Substitutions in a minibinder against Nudix hydrolase 16

The target was isoform 2 of mitochondrial Nudix hydrolase 16 from a flowering plant, possibly a single domain of it. The site was a surface of strands flanked by helices, with hydrophobic and charged side chains interspersed. All structures were computer models, and every effect on binding was predicted from them rather than measured.

Target sequence: MVEQRYEDGSRLVAGCIPFRYVNSDKDGNSESGKVIQVLMISSSSGPGLLFPKGGWENDETVREAAAREAVEEAGVRGILMDFLGNYEFKSKSHQDEFSPEGLCKAAMYALYVKEELATWPEHETRTRKWLTIEEAVESCRHPWMKDALVEGFCKWHKEKMVKGEEITGEH

Starting binder, 69 residues: MSLRELIREEIKKDPERARRKFLEEFRKRFGPDDFPENLIEDPEELFESYYASYGGDPRFEKALEEALR

Backbone model:
């Protein structure tokens, strides 16, 4: 039987920030740089956009949960990269015996997208949208998702690119 | 022996070879892309990064069979 995980009165959640690179100039100007886009989905409960996330269940690892929710909510698969951090929030709809105040703790991961599915489990109730970092910051429905994007993903990606340059001898 | 144990044992034998084999087989089946997978230096991390999304996918299962041969 698949069961939701809890820890110290918090519902455990896993999710991801799906991303891709797009060229700003496809006519062969490889040095004009790549633009990072992140994928967000519509909220069923109001304005603003969300990163895919959901409850972490007992028959899966936290990484498997993050990847599963990306498929279920956003219809994307890819390479699940580094852990970005834990983000706490409260949800009135998830108040229960094991989380009486609805406290949730989301483990968020970077997901490099390799596939976008034409149909997916929540396709009929969710739209999905690729946004630049700046657009995504302005579109986040919840402050904790803005924190995950800016303090988590953007910092991680910047550090990853600096490390890559050190390996190649470019600082 | 579980799949993870088999992968872990192969990595212990020769981590550079394991990583090279995984990348070769994954690229055959999931395509090249513009993100350099070389930024994942740890072969166990490379395996787990794909496994999270593609565990049970026939393409991934085939890639592992070839990489472990």
């Amino acid at each position: 039987m698949v069961e939701q995980r809890y820890e110290d009165g918090s519902r455990l959640v896993a999710g991801c920030i799906p991303f891709r690179y797009v060229n700003s100039d496809k006519d062969g100007n490889s040095e004009s740089g790549k633009v990072i886009q992140v994928l967000m989905i519509s909220s069923s409960s109001g304005p603003g956009l969300l990163f895919p996330k959901g409850g972490w269940e007992n028959d899966e690892t936290v990484r498997e949960a993050a990847a599963r929710e990306a498929v279920e909510e956003a219809g994307v698969r890819g390479i699940l990269m580094d852990f970005l951090g834990n983000y706490e929030f409260k949800s009135k709809s998830h108040q229960d015996e094991f989380s009486p105040e609805g406290l949730c703790k989301a483990a968020m991961y970077a997901l490099y997208v390799k596939e976008e599915l034409a149909t997916w489990p929540e396709h009929e109730t969710r739209t999905r949208k690729w946004l630049t970092i700046e657009e995504a910051v302005e579109s986040c429905r919840h402050p904790w998702m803005k924190d995950a994007l800016v303090e988590g993903f953007c910092k991680w990606h910047k550090e990853k690119m600096v490390k890559g340059e050190e390996i190649t001898g470019e600082h | 022996m579980s799949l993870r144990e088999l992968i872990r044992e192969e990595i212990k034998k020769d981590p550079e070879r394991a990583r090279r084999k995984f990348l070769e087989e994954f690229r055959k089946r999931f395509g090249p892309d513009d993100f350099p997978e070389n930024l994942i230096e740890d072969p166990e991390e490379l395996f787990e990064s794909y496994y999270a999304s593609y565990g049970g996918d026939p393409r991934f299962e085939k890639a592992l069979e070839e990489a472990l041969r």

The binder met the target mainly through a loop around its residues 31 to 41 and through its third helix. Each design was compared with the template, the best sequence up to that point.

1. N38D and L39P changed the binder's loop, where N38 had no steady contact and L39 rested on target K160. The predicted outcome for engagement of the target was a loss. D38 found no partner, while P39 lay against target M81 and M161. The binder's S49 lost its backbone-to-backbone hydrogen bond with target L80, so the stiff proline may have disturbed how the neighbouring helix sat. The starting sequence remained the template.

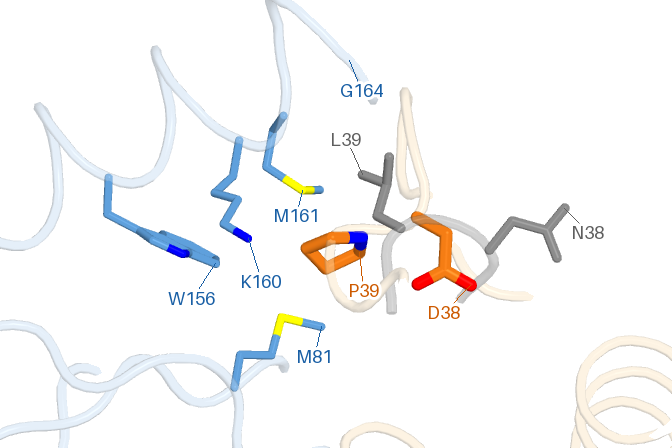
L39P and N38D near target M81, W156, K160, M161 and G164, with old side chains in gray, new ones in orange and target residues in blue. These views use one predicted model apiece and draw its polar contacts as dashes; only those that persist from model to model count as bonds in the text.

2. F30Y and Y51L replaced two aromatics that only grazed the target, at its K114 and E64 respectively. With these, the binder was predicted to hold the target far less firmly. Y30 still brushed K114 and L51 had no steady contact, while the binder's D57 lost its salt bridge to target R77. Such marginal contacts did not explain so large a loss. Neither substitution was kept.

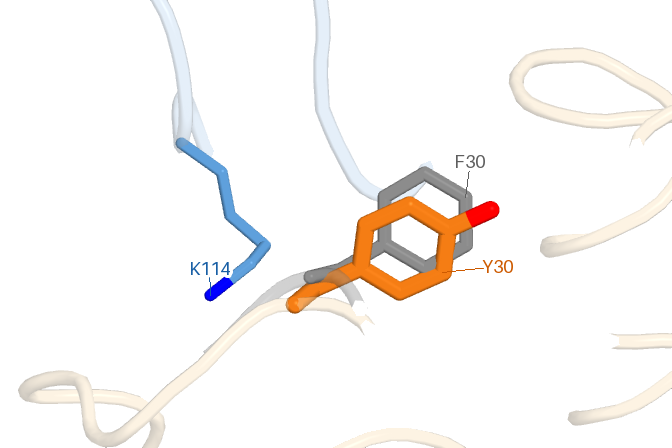
F30Y beside target K114.

3. L39F and Y51W enlarged the residues that lay against target K160 and skimmed target E64. Compared with the template, this binder showed a gain in predicted affinity. F39 packed against target M81, W156, H157, K160 and M161, whereas W51 remained peripheral. A broad ring suits this cluster of methionines and aromatics, making F39 the likelier contributor, though it was not tested alone. This design became the template.

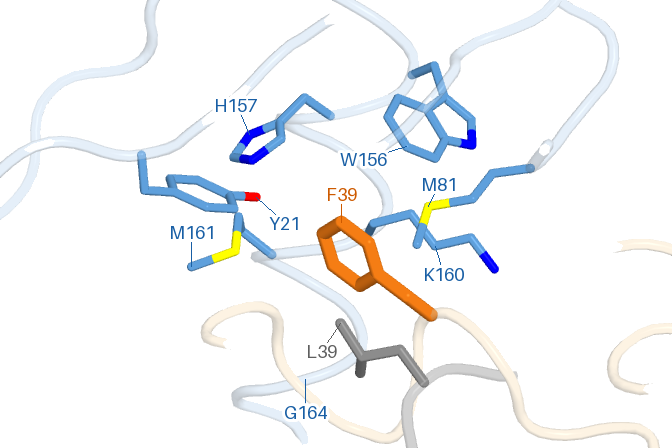
L39F among target M81, W156, H157, K160 and M161.

4. D34K, N38E and Y54Q altered three hydrogen-bonding residues. In the template, D34 bonded to target Y112 and formed a salt bridge with target K34, N38 bonded to the target's K160 backbone, and Y54 lay on target R77, G78 and E115, bonding to the last. Introducing them sharply lowered predicted affinity. The binder could not be placed reliably. Facing one lysine with another and removing the tyrosine ring were both plausible causes. The template stood.

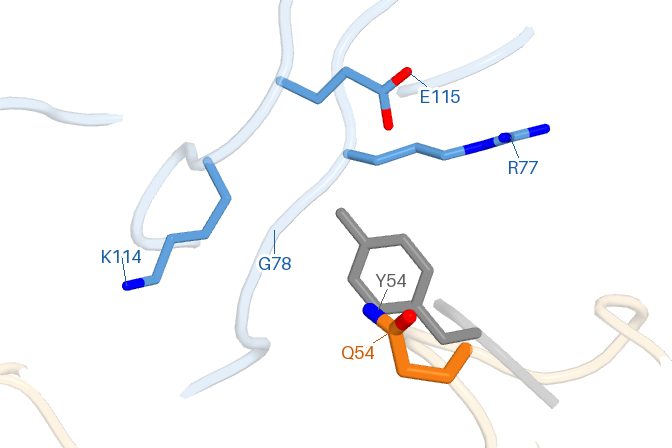
Y54Q with target R77, G78, K114 and E115.

5. F35E was paired with Y54Q. F35 had nestled against target Y21, I79, M81 and Y112, and Y54 against target R77, G78 and E115. The predicted outcome was a large loss of engagement, again without a trustworthy binding arrangement. A carboxylate is costly to bury among hydrophobic groups, but the loss of Y54 could equally have mattered. Both substitutions were dropped.

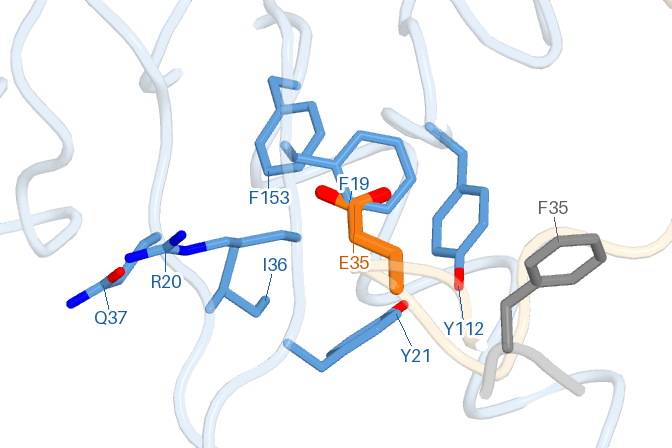
F35E laid onto the earlier design's pose, near target F19, Y21 and Y112.

6. D33I removed a salt bridge to target K114, and F35Y added a hydroxyl to the ring lying among target Y21, I79, M81 and Y112. The modelled binder held the target less firmly. Its position shifted: I33 had no lasting contact, Y35 moved to target M161 and bonded to its backbone, and the binder's P36 took over part of the vacated patch. The lost charge pair or the added hydroxyl may have unseated the loop. The template was unchanged.

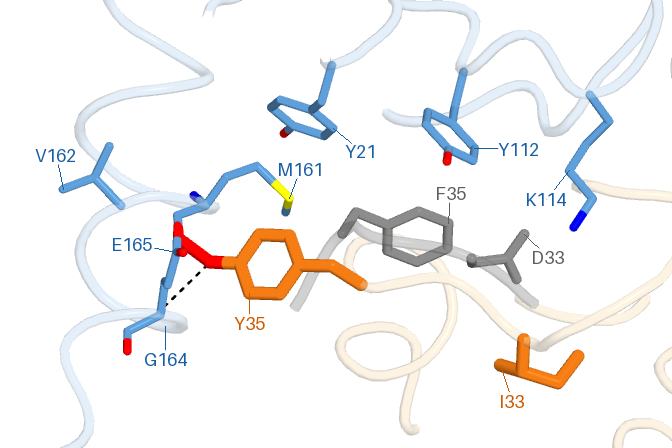
F35Y and D33I with target Y21, Y112, K114 and M161.

7. N38H, E61K and A63V came together. N38 had bonded to the target's K160 backbone, while E61 and A63, in the binder's fourth helix, had no steady contacts. This binder showed higher predicted affinity than the template. H38 kept that bond, added another to the target's G164 backbone, and packed on target G164 and I167. An imidazole offers both hydrogen bonding and a flat face, which may have helped, although indirect effects of K61 and V63 could not be excluded. All three were carried forward.

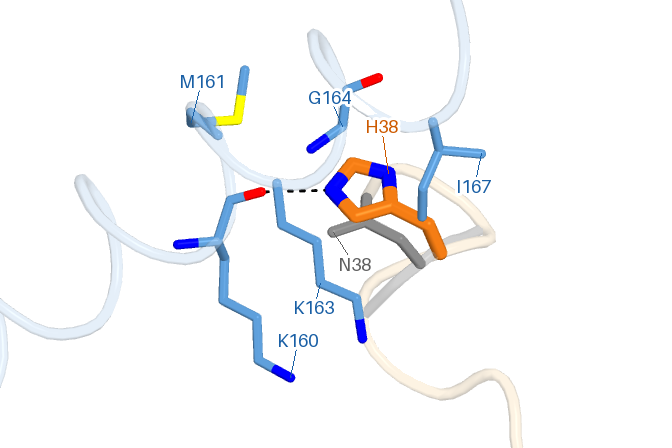
N38H with target K160, M161, G164 and I167.

8. D33I, F39D and Y54W changed the partner of target K114, the ring in the cluster around target W156, and the hydrogen-bond partner of target E115. Introducing them greatly lowered predicted affinity. I33 found target I79 and Y112 but could form no salt bridge. W54 bonded to the target's G78 backbone instead of E115, and D39 lost all steady contact. A short, charged side chain was probably a poor substitute for F39 on that hydrophobic surface. None was kept.

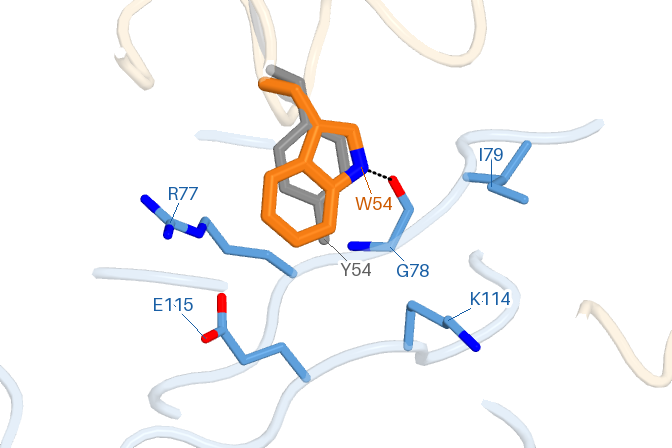
Y54W against target R77, G78, K114 and E115.

9. E25L and E44L replaced glutamates in the binder's second and third helices, neither in steady contact with the target. The predicted outcome for engagement was an improvement. The leucines made no lasting contact either. Elsewhere, the binder's F26 moved from target I79 to K114, F35 gained a backbone hydrogen bond to target Y112, and P36 met target Y21, while H38 lost its bond to target G164. Any benefit was presumably indirect, through helix packing or reduced negative charge. This design became the template.

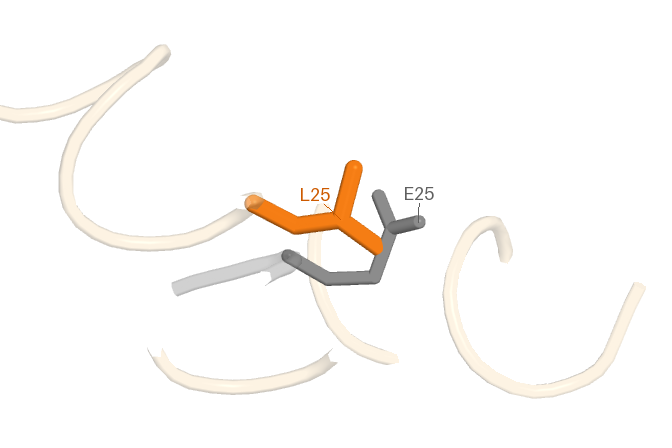
E25L, with no target residue close enough to be drawn.

10. D34E, F35Y and R59Q were combined. D34 had hydrogen-bonded to target Y112 through both backbone and side chain, F35 lay on target I79, M81 and Y112, and R59 paired with target E115. With these substitutions, the binder was expected to hold the target less firmly. E34 kept only the backbone bond, Y35 stayed in its patch but lost its own backbone bond to Y112, and Q59 lost the salt bridge. These missing polar links probably added up. The template stood.

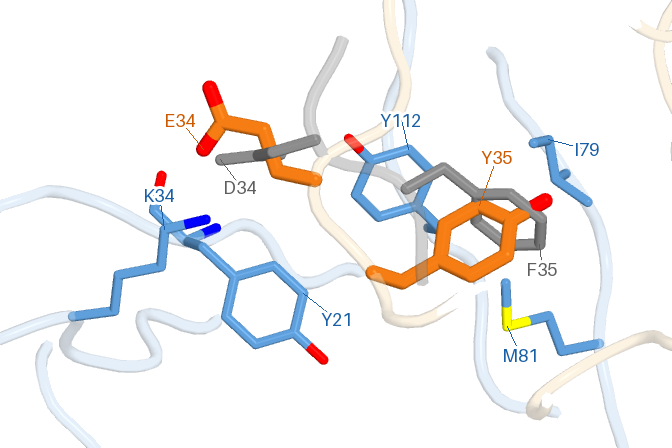
F35Y and D34E with target Y21, K34, I79, M81 and Y112.

11. P32H, D33F and Y54W brought in larger rings. P32 had a backbone hydrogen bond to target K114, D33 a salt bridge to the same lysine, and Y54 a hydrogen bond to target E115. Relative to the template, predicted affinity fell. H32 preserved the backbone bond, but F33 touched only target Y112, and W54 packed on target R77, G78 and K114 without bonding to E115. Extra bulk apparently did not compensate for the polar partners lost. The design was set aside.

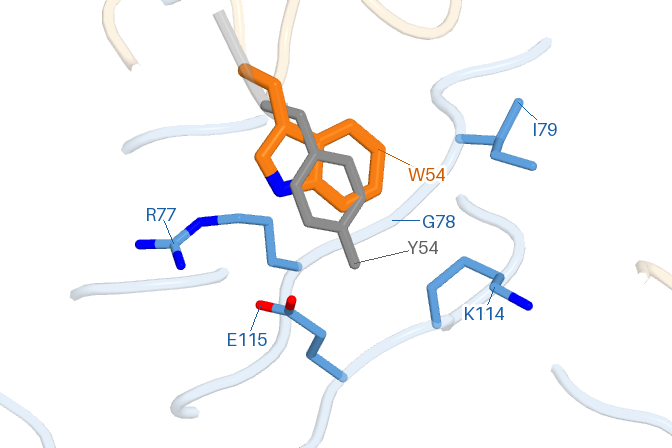
Y54W near target R77, G78, K114 and E115.

12. F35Y, F39L and Y50F altered rings lying on target I79, M81 and Y112, in the cluster around target W156, and on target I79, respectively. Introducing them steeply lowered predicted affinity. Y35 and F50 kept their packing partners, though Y35 lacked the backbone bond to Y112. L39 no longer reached target H157 or M161. This reversal supported the inference that position 39 benefited from a full ring, without isolating it. The template was retained.

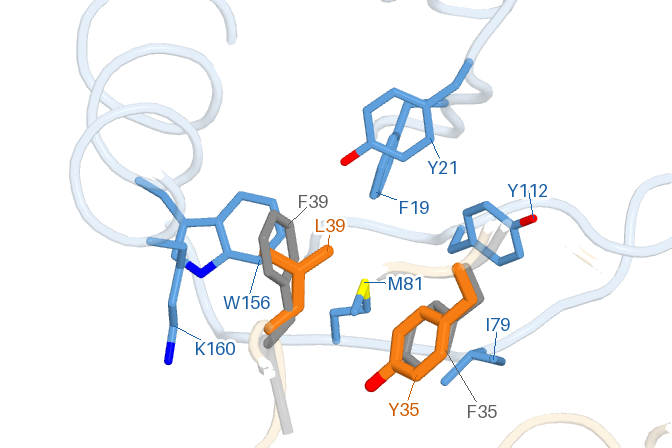
F39L and F35Y with target I79, M81, Y112, W156 and K160.

13. F30I and Y54R replaced a ring at the fringe of target K114 and E115 and another lying on target R77, G78 and E115. The predicted outcome was a large loss of engagement, and no dependable placement emerged. Arginine could in principle have paired with E115, but it may instead have been repelled by R77. The part played by F30I was unresolved, and neither was kept.

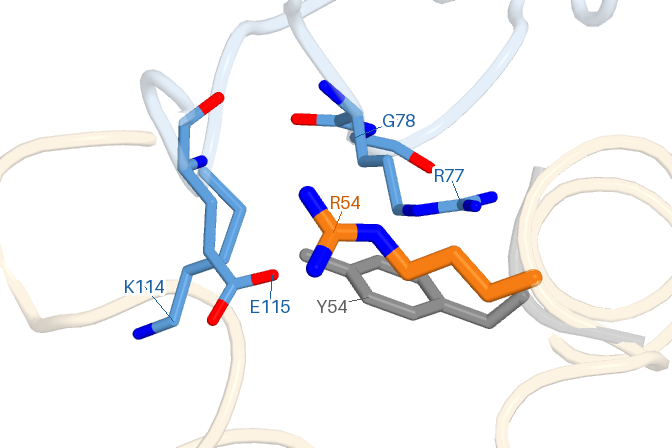
Y54R laid onto the earlier design's pose, near target R77, G78, K114 and E115.

14. F30L and P32A changed the start of the binder's loop, where F30 skimmed target K114 and E115 and the P32 backbone bonded to K114. The modelled binder held the target much less firmly. Both new residues only brushed K114, and the binder's D33 lost its packing on target Y112 and K114. F30 and the rigid proline may have shaped the loop for binding. The template stood.

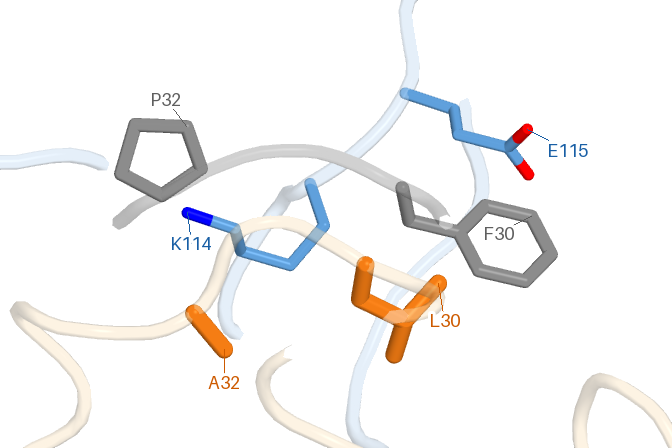
F30L and P32A near target K114 and E115.

15. S49E and Y54F changed the third helix. S49 had hydrogen-bonded to the target's L80 backbone through both its backbone and its hydroxyl, and the Y54 hydroxyl had bonded to target E115. This binder showed a large loss of predicted affinity against the template and could not be positioned with confidence. Both hydroxyls were gone, and glutamate was probably too long to sit so close to the target strand. Both substitutions were dropped.

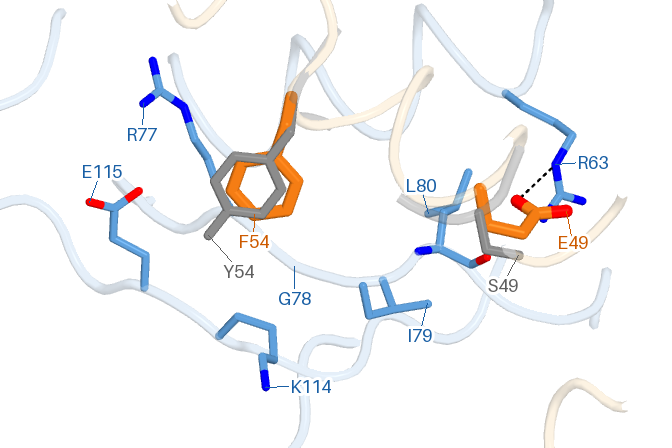
Y54F and S49E with target R63, R77, G78, L80 and E115.

16. F30D, F39L and I40L replaced the ring grazing target K114 and E115, the ring in the cluster around target W156, and a residue resting on target M81. Introducing them strongly lowered predicted affinity. L40 still met M81 and D30 barely reached K114, while L39 lost target W156, H157 and M161. The binder's G31 also lost its backbone bond to K114. Reduced packing at 39 and a less well supported loop were likely causes. The template was unchanged.

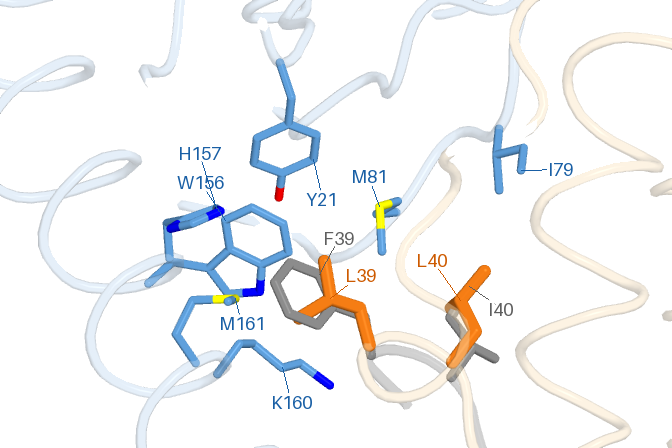
F39L and I40L with target M81, W156, H157, K160 and M161.

Design 9 was the best overall, with a confidently modelled interface and much better predicted binding than the start. It carried E25L, N38H, L39F, E44L, Y51W, E61K and A63V.

Final binder: MSLRELIREEIKKDPERARRKFLELFRKRFGPDDFPEHFIEDPLELFESYWASYGGDPRFKKVLEEALR

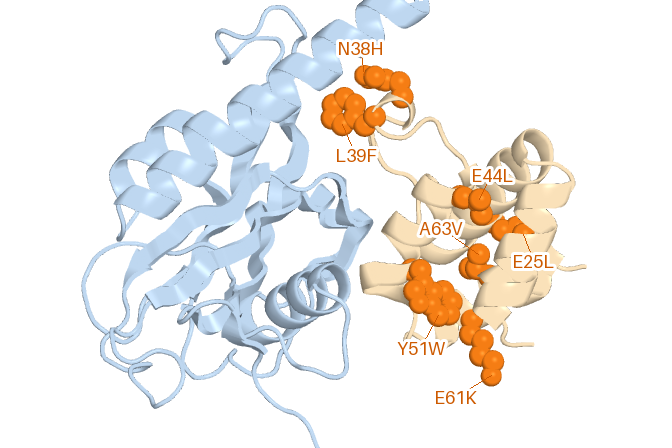
The final complex, with the target in pale blue, the binder in pale orange and the side chains that differ from the start as orange spheres.

Because substitutions always came in groups, the preferences at individual positions remained inferences. The predictions favored two phenylalanines in the binder's loop: F35 on target I79, M81 and Y112, and F39 among target M81, W156, H157, K160 and M161. Around them they favored polar side chains matched to their partners, with D33 for target K114, D34 for target Y112 and H38 for the target's K160 backbone. Further along the binder, they favored a small hydroxyl at 49 against the target's L80 backbone, and tyrosine at 54 to lie on target R77 and G78 while bonding to E115, which the binder's R59 also engaged.

The predictions weighed against acids at binder positions 35 and 39, tyrosine at 35, smaller residues at 39, hydrophobic replacements for D33, and every tested alternative to Y54. They also favored keeping F30, despite its slight contact with the target, since every design that replaced it fared far worse.